# Designing a minibinder against a PucR family regulator

The surface covered by this binder, on a PucR family transcriptional regulator from Actinomycetes, combined an exposed strand edge with a largely hydrophobic helix face. The 66-residue starting design laid a short strand along that edge, continued through a loop, and set two helices against the target's helix.

Target: MTKDIIALTGKMPDAWSVVAGLLAGGPELRLRTAGEGAVLQLCDEGGRPLVSVESPVLVQVPGETVRLLGPEAATDGDGPVWWVEARASTAVPEAERLAGAFAGRLAGMLGGTVWPPGAGESVSV

Starting binder: QNKYVRKPFKISPILLELFQKKYKKLVKELGKIRLSDDELQKLIKEFSKLNKKVEEEEEEEEEEEQ

Predicted starting complex, target first:
Amino acid sequence: MTKDIIALTGKMPDAWSVVAGLLAGGPELRLRTAGEGAVLQLCDEGGRPLVSVESPVLVQVPGETVRLLGPEAATDGDGPVWWVEARASTAVPEAERLAGAFAGRLAGMLGGTVWPPGAGESVSV
Amino acid sequence: QNKYVRKPFKISPILLELFQKKYKKLVKELGKIRLSDDELQKLIKEFSKLNKKVEEEEEEEEEEEQ
Repeated sequence: MTKDIIALTGKMPDAWSVVAGLLAGGPELRLRTAGEGAVLQLCDEGGRPLVSVESPVLVQVPGETVRLLGPEAATDGDGPVWWVEARASTAVPEAERLAGAFAGRLAGMLGGTVWPPGAGESVSV
Repeated sequence: QNKYVRKPFKISPILLELFQKKYKKLVKELGKIRLSDDELQKLIKEFSKLNKKVEEEEEEEEEEEQ
């Protein structure tokens, strides 16, 4: 079972911003790629999956984030937005915190917000 | 018209391993649990540049083989 946390960003995510955002959760964490670049998977030291991040999706339909996620997912302006979905394992209590912190870092770097509200506990600037 | 356009990750596996090793080394050297946002941005820029260079070298090797 997983918990979905989404970064909605104005700027296109660079792959290394996603890599850095995931590894910033701690030096013991490991990353691997899957699906020919479709997914980045953050694992603990023992290889247990904690957070999976799907490759970014450009959402080109105005109001689509509100339609899919509700009014709290509204973005500034009518322009396209980048959707970066993180899925946190519910089997590991820290996984949700790691995914939220990742999404908050990404939103801070790229200009955006985190859904659900409050999931990006770290300071976004 | 396509509502969604996905952008796959294009990451050199060698550079991913090097990034992880460098991250761990820097955290240890700085006596921290994790890097600050500024330290992360420097690392991101470094590896984005290296990844582009690796792609260019792979293209040159393919041209020589042809």

All structures here were computer models, and the effects on binding were predicted from them rather than measured. Each variant was built on the template, meaning the best design so far. Residues belong to the binder unless assigned to the target.

## 1. F9G + Q20R + Y23F

Loop residue F9 sat in a pocket that included target A15, V18, V39 and L40. In the first helix, Q20 hydrogen-bonded to the target's L31 backbone, and Y23 lay against target L23 and A24.

The modelled interface deteriorated sharply, and the binder could no longer be placed reliably. Emptying the phenylalanine pocket was a plausible cause, although the other substitutions may have contributed.

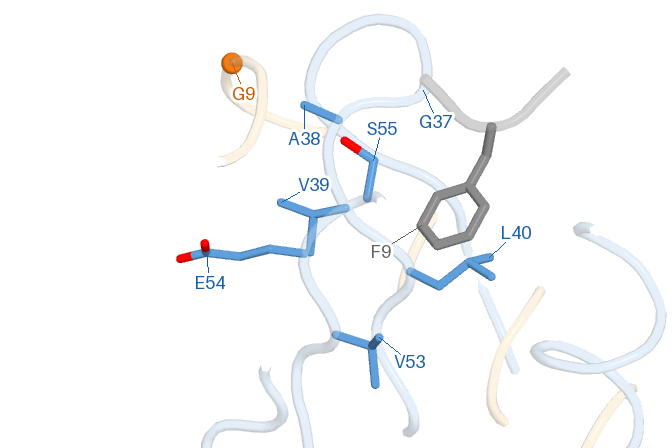
F9G overlaid on the template's pose near target G37, V39 and L40, with the old side chain gray, the new residue orange and the target blue. Throughout, dashed lines are the polar contacts of just the one model drawn; some don't hold up in repeat predictions, and the text doesn't count them.

## 2. E17W

E17, in the first helix, had no consistent partner on the target. With tryptophan there, the modelled interaction was essentially unchanged. The ring found no lasting contact either, and the loss of polar contacts at R6 and F9 carried no evident cost.

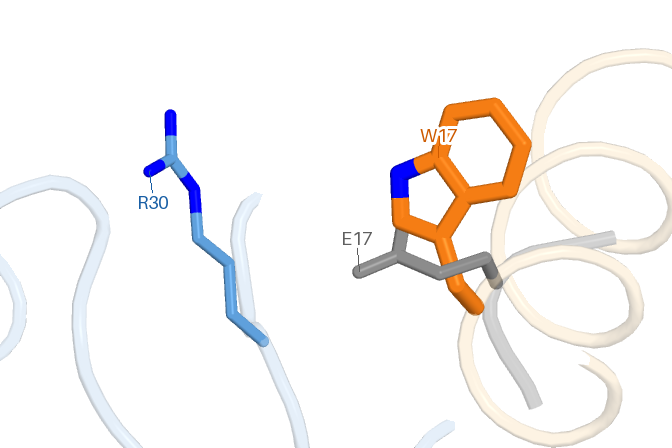
E17W, shown with target R30.

## 3. K7P

Just beyond the binder's strand, K7 rested against target M12 and W82 and formed a backbone hydrogen bond with target P56. The modelled interaction became much weaker.

Proline still touched target M12 and W82, but the hydrogen bond disappeared, the binder shifted, and F9 lost target G37 and V39. Proline has no amide hydrogen to donate, which probably disrupted the end of the strand pairing.

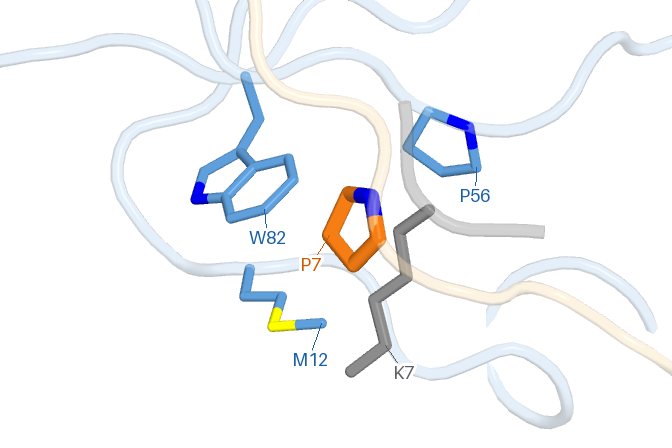
K7P beside target M12, P56 and W82.

## 4. L40V

The binder's L40, in the second helix, only grazed target A20 and A24. Valine improved the modelled interface, and this variant became the template.

V40 itself just brushed target A20. However, R34 now lay against target A24 and hydrogen-bonded to its backbone, while the F47 backbone gained a hydrogen bond to target W16. The smaller side chain may have let its neighbours settle closer.

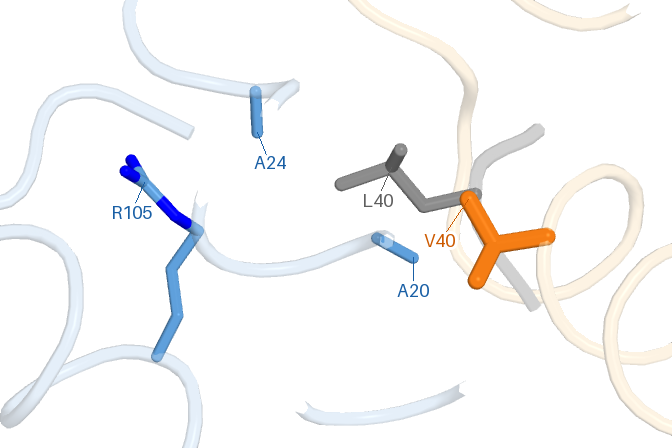
Binder L40V near target A20, A24 and R105.

## 5. I11V + F19S + I33T

Loop residue I11 touched target A15, W16 and L40, while F19, in the first helix, covered target W16, V19, A20 and L23. Between the helices, I33 skimmed target A24 and P27. Together, the substitutions greatly weakened the modelled interaction.

V11 no longer reached target L40, S19 and T33 made only glancing contacts, and R34 let go of target A24. New contacts at Y23 did not compensate. Lost hydrophobic coverage seemed the likely reason, though no single substitution could be blamed.

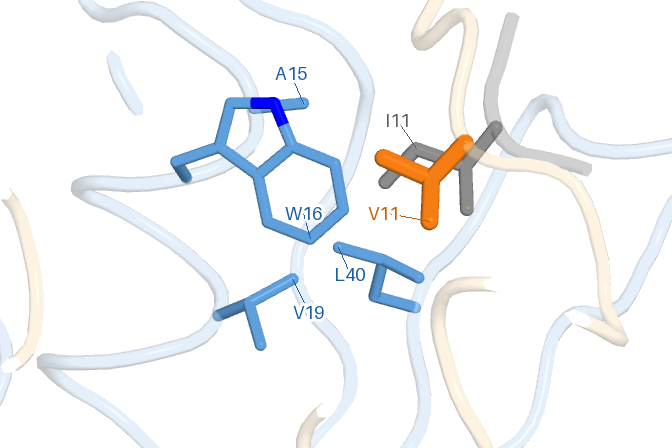
I11V among target A15, W16, V19 and L40.

## 6. K32Q

K32 lay in the loop between the helices without engaging the target. Glutamine left the modelled interface about as it was. It made no lasting contact either, and was not kept.

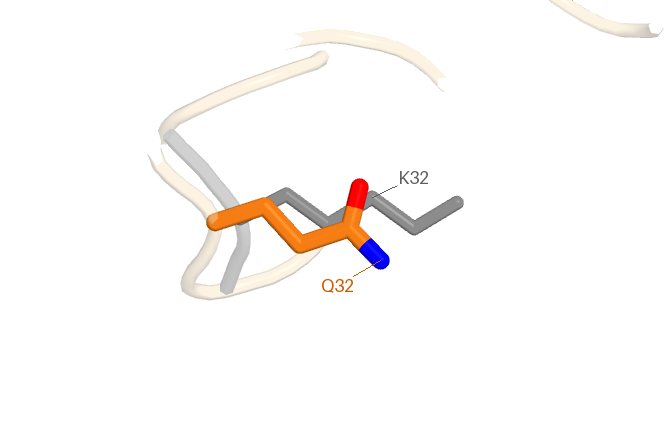
K32Q, with no target residue near enough to draw.

## 7. I11T + Q41Y + F47Y

I11 contacted target A15, W16 and L40. In the second helix, Q41 brushed target M109, and F47 met target W16 through both packing and a backbone hydrogen bond.

A large deterioration of the modelled interface followed, leaving no trustworthy placement from which to read contacts. Adding hydroxyl groups around the target's W16 may have been unfavorable, but Q41Y could not be excluded.

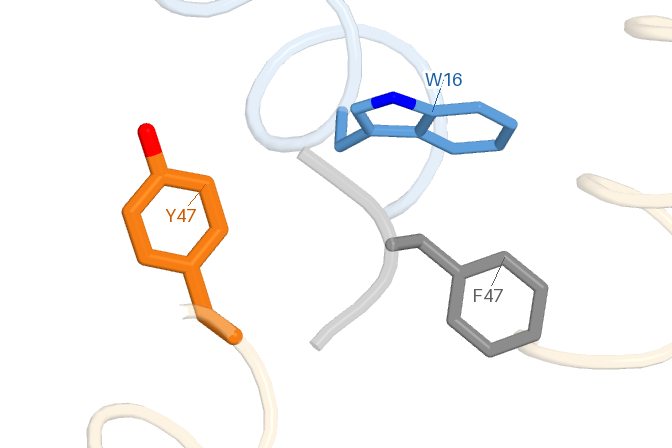
F47Y overlaid on the template's pose beside target W16.

## 8. R6E + E17D + F19V

Strand residue R6 lay along target S55 and V57, hydrogen-bonding to the serine's backbone. E17 grazed target L31, and F19 spanned the target's helix face. The modelled interaction came out far weaker.

E6 kept the packing but lost the hydrogen bond, D17 had no regular partner, and V19 reached only target W16. K24 and R34 also lost their bonds to the target backbone. As in variant 5, removing the F19 ring was a suspect, here confounded by a charge reversal.

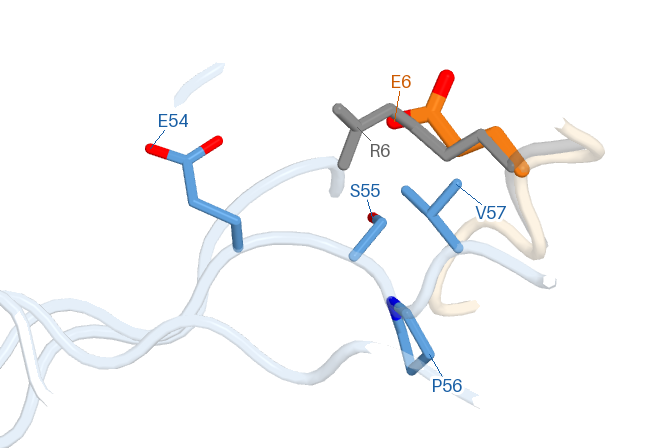
R6E alongside target E54, S55, P56 and V57.

## 9. I11M

I11, nestled against target A15, W16 and L40, was now replaced on its own. The modelled interaction held steady, and the template kept isoleucine. Methionine preserved those contacts and added target V19, suggesting that the site accepted another sizeable hydrophobic side chain.

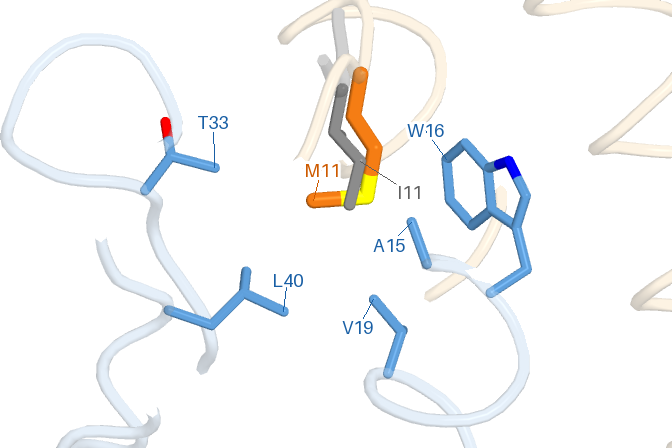
I11M with target A15, W16, V19, T33 and L40.

## 10. K3T + K7A + F9T

K3, just before the strand, paired with the backbone of target Q60 and touched target V61. K7 contacted target M12, P56 and W82, and F9 filled its pocket. The modelled interface deteriorated.

T3 and A7 retained their backbone hydrogen bonds, but T9 only skimmed the pocket, and the second helix lost contacts with target D14 and W16. An underfilled pocket, the shortened side chain at position 7, or both could have been responsible.

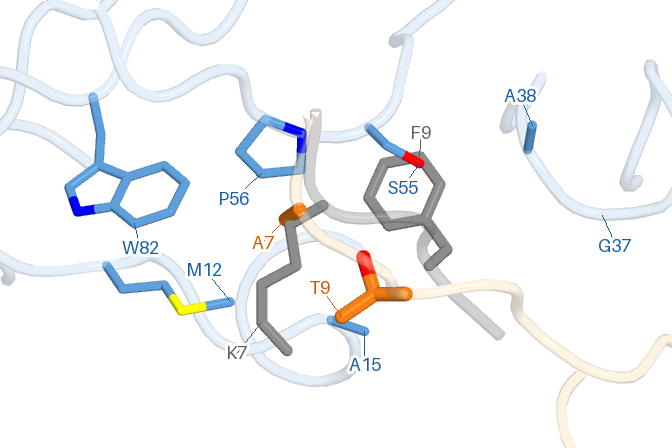
F9T and K7A near target M12, A15, G37, P56 and W82.

## 11. R34E

Loop residue R34 touched target A24 and bonded to its backbone, but sat close to the like charge of target R105. Reversing the charge made the modelled interaction weaker.

E34 did form a salt bridge with target R105. It gave up target A24, however, while I11 lost target L40 and K24 lost its bond to target L29. The new ion pair was apparently worth less than the contacts that went.

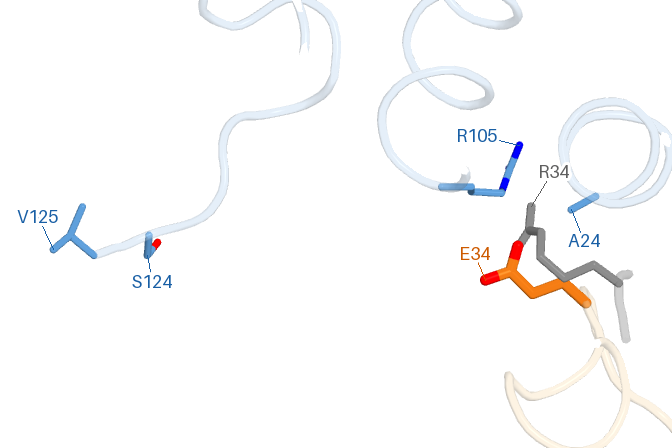
R34E with target A24, R105, S124 and V125.

## 12. K24R + S48K + E55L

K24, in the first helix, hydrogen-bonded to the backbone of target L29. In the second, S48 bonded to target D14, while E55 had no stable contact. The modelled interaction grew stronger, and all three substitutions joined L40V in the template.

K48 lay against target D14 and W16, and L55 remained unengaged. R24 traded the hydrogen bond for contact with target R30, despite their like charges, and F47 lost its backbone bond to target W16. Lysine plausibly suited position 48, offering a long aliphatic stem to tryptophan and a positive charge near aspartate, but its contribution was not isolated.

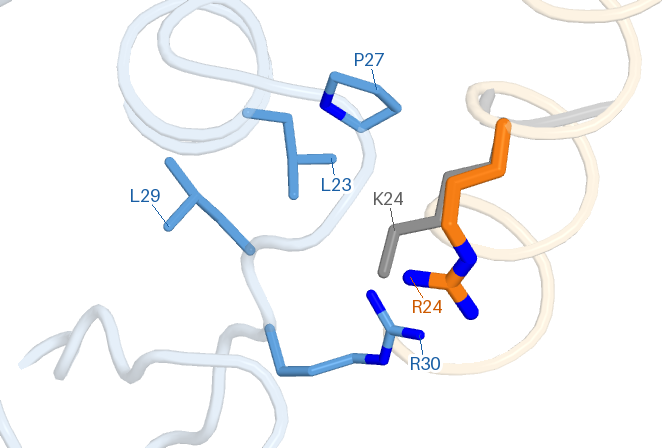
K24R near target L23, P27, L29 and R30.

## 13. E29K

E29, in the first helix, made no persistent contact with the target. No appreciable change in the modelled interface resulted, so the template stood. K29 was likewise unengaged, and a salt bridge regained between R6 and target E54 brought no clear benefit.

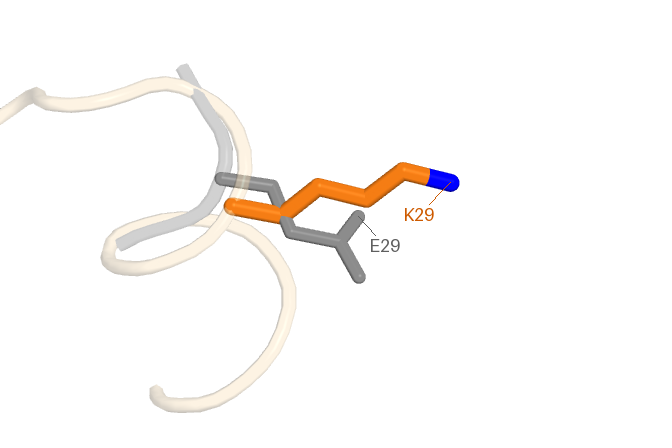
E29K, with no target residue within drawing range.

## 14. I11A + P13D + K32Q

I11 still touched target A15, W16 and L40, whereas neither P13, early in the first helix, nor K32 had a regular partner. The modelled interaction weakened severely.

A11 retained only target W16, D13 grazed target T33, and Q32 stayed free. Nearby, F9 lost target V39 and its backbone bond to target G37. Since K32Q alone had been neutral, suspicion fell on the smaller side chain at 11, the replacement of the rigid proline, or both.

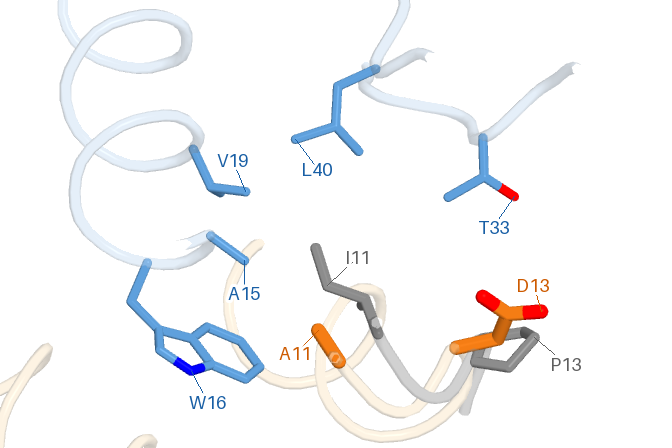
I11A and P13D with target A15, W16, T33 and L40.

## 15. K7A

In this template, K7 paired with the backbone of target P56 and leaned on target W82. Alanine gave a weaker modelled interaction.

Both contacts survived, while a hydrogen bond to target S55 was lost at R6 and another gained at F9, so the contacts did not readily explain the result. Lysine's longer chain may have covered the tryptophan better. The decline in variant 10 therefore need not have come from F9T.

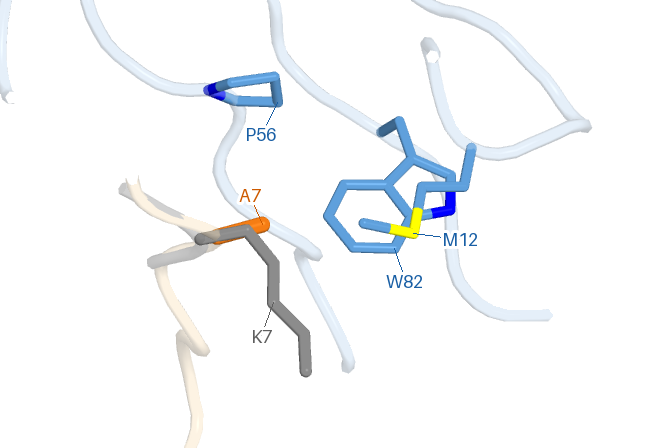
K7A beside target M12, P56 and W82.

## 16. N2K

Near the binder's amino terminus, N2 hydrogen-bonded through its backbone to target Q60. The modelled interaction stayed much the same, and lysine was not adopted. The bond persisted, presumably because it did not depend on the side chain.

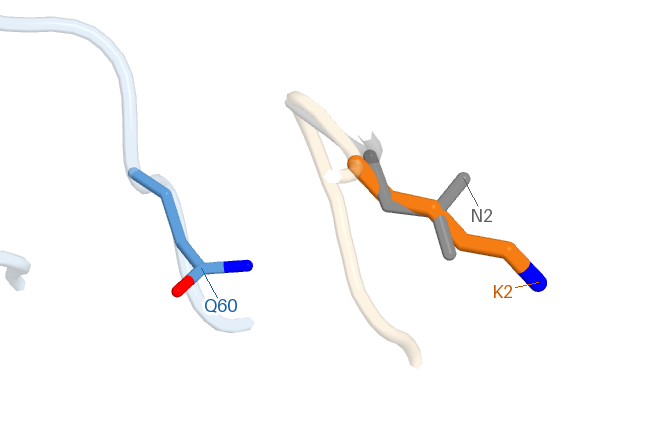
N2K next to target Q60.

## The final design

The best design overall was variant 12, carrying K24R + L40V + S48K + E55L. Its modelled interface was confidently predicted and much improved over the start.

Final binder: QNKYVRKPFKISPILLELFQKKYRKLVKELGKIRLSDDEVQKLIKEFKKLNKKVLEEEEEEEEEEQ

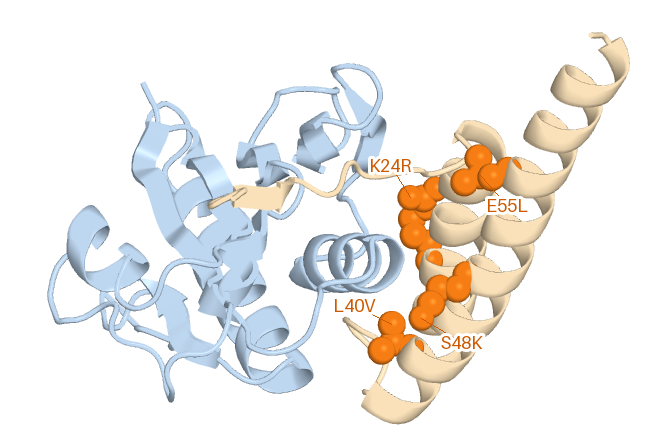
The final complex, with the target pale blue, the binder pale orange and the side chains that differ from the start as orange spheres.

## What this target wanted

The predictions favored backbone pairing from binder positions 3, 5 and 7 to target Q60, L58 and P56, with lysine at 7 preferred to alanine or proline. They also favored substantial hydrophobic side chains: phenylalanine in the pocket at 9, isoleucine or methionine at 11, and phenylalanine across the target helix at 19. Every variant that shrank these fared worse, although always alongside other substitutions.

Around that core, the models preferred valine to leucine at 40, and arginine to glutamate at 34. L15, I44, F47 and N51 helped surround target W16, and lysine at 48 fitted there as part of a favorable combination. Single changes at 2, 17, 29 and 32 offered little. The predictions argued against interrupting the backbone pairing, thinning the hydrophobic cover, or sacrificing the contacts at 34 for a salt bridge.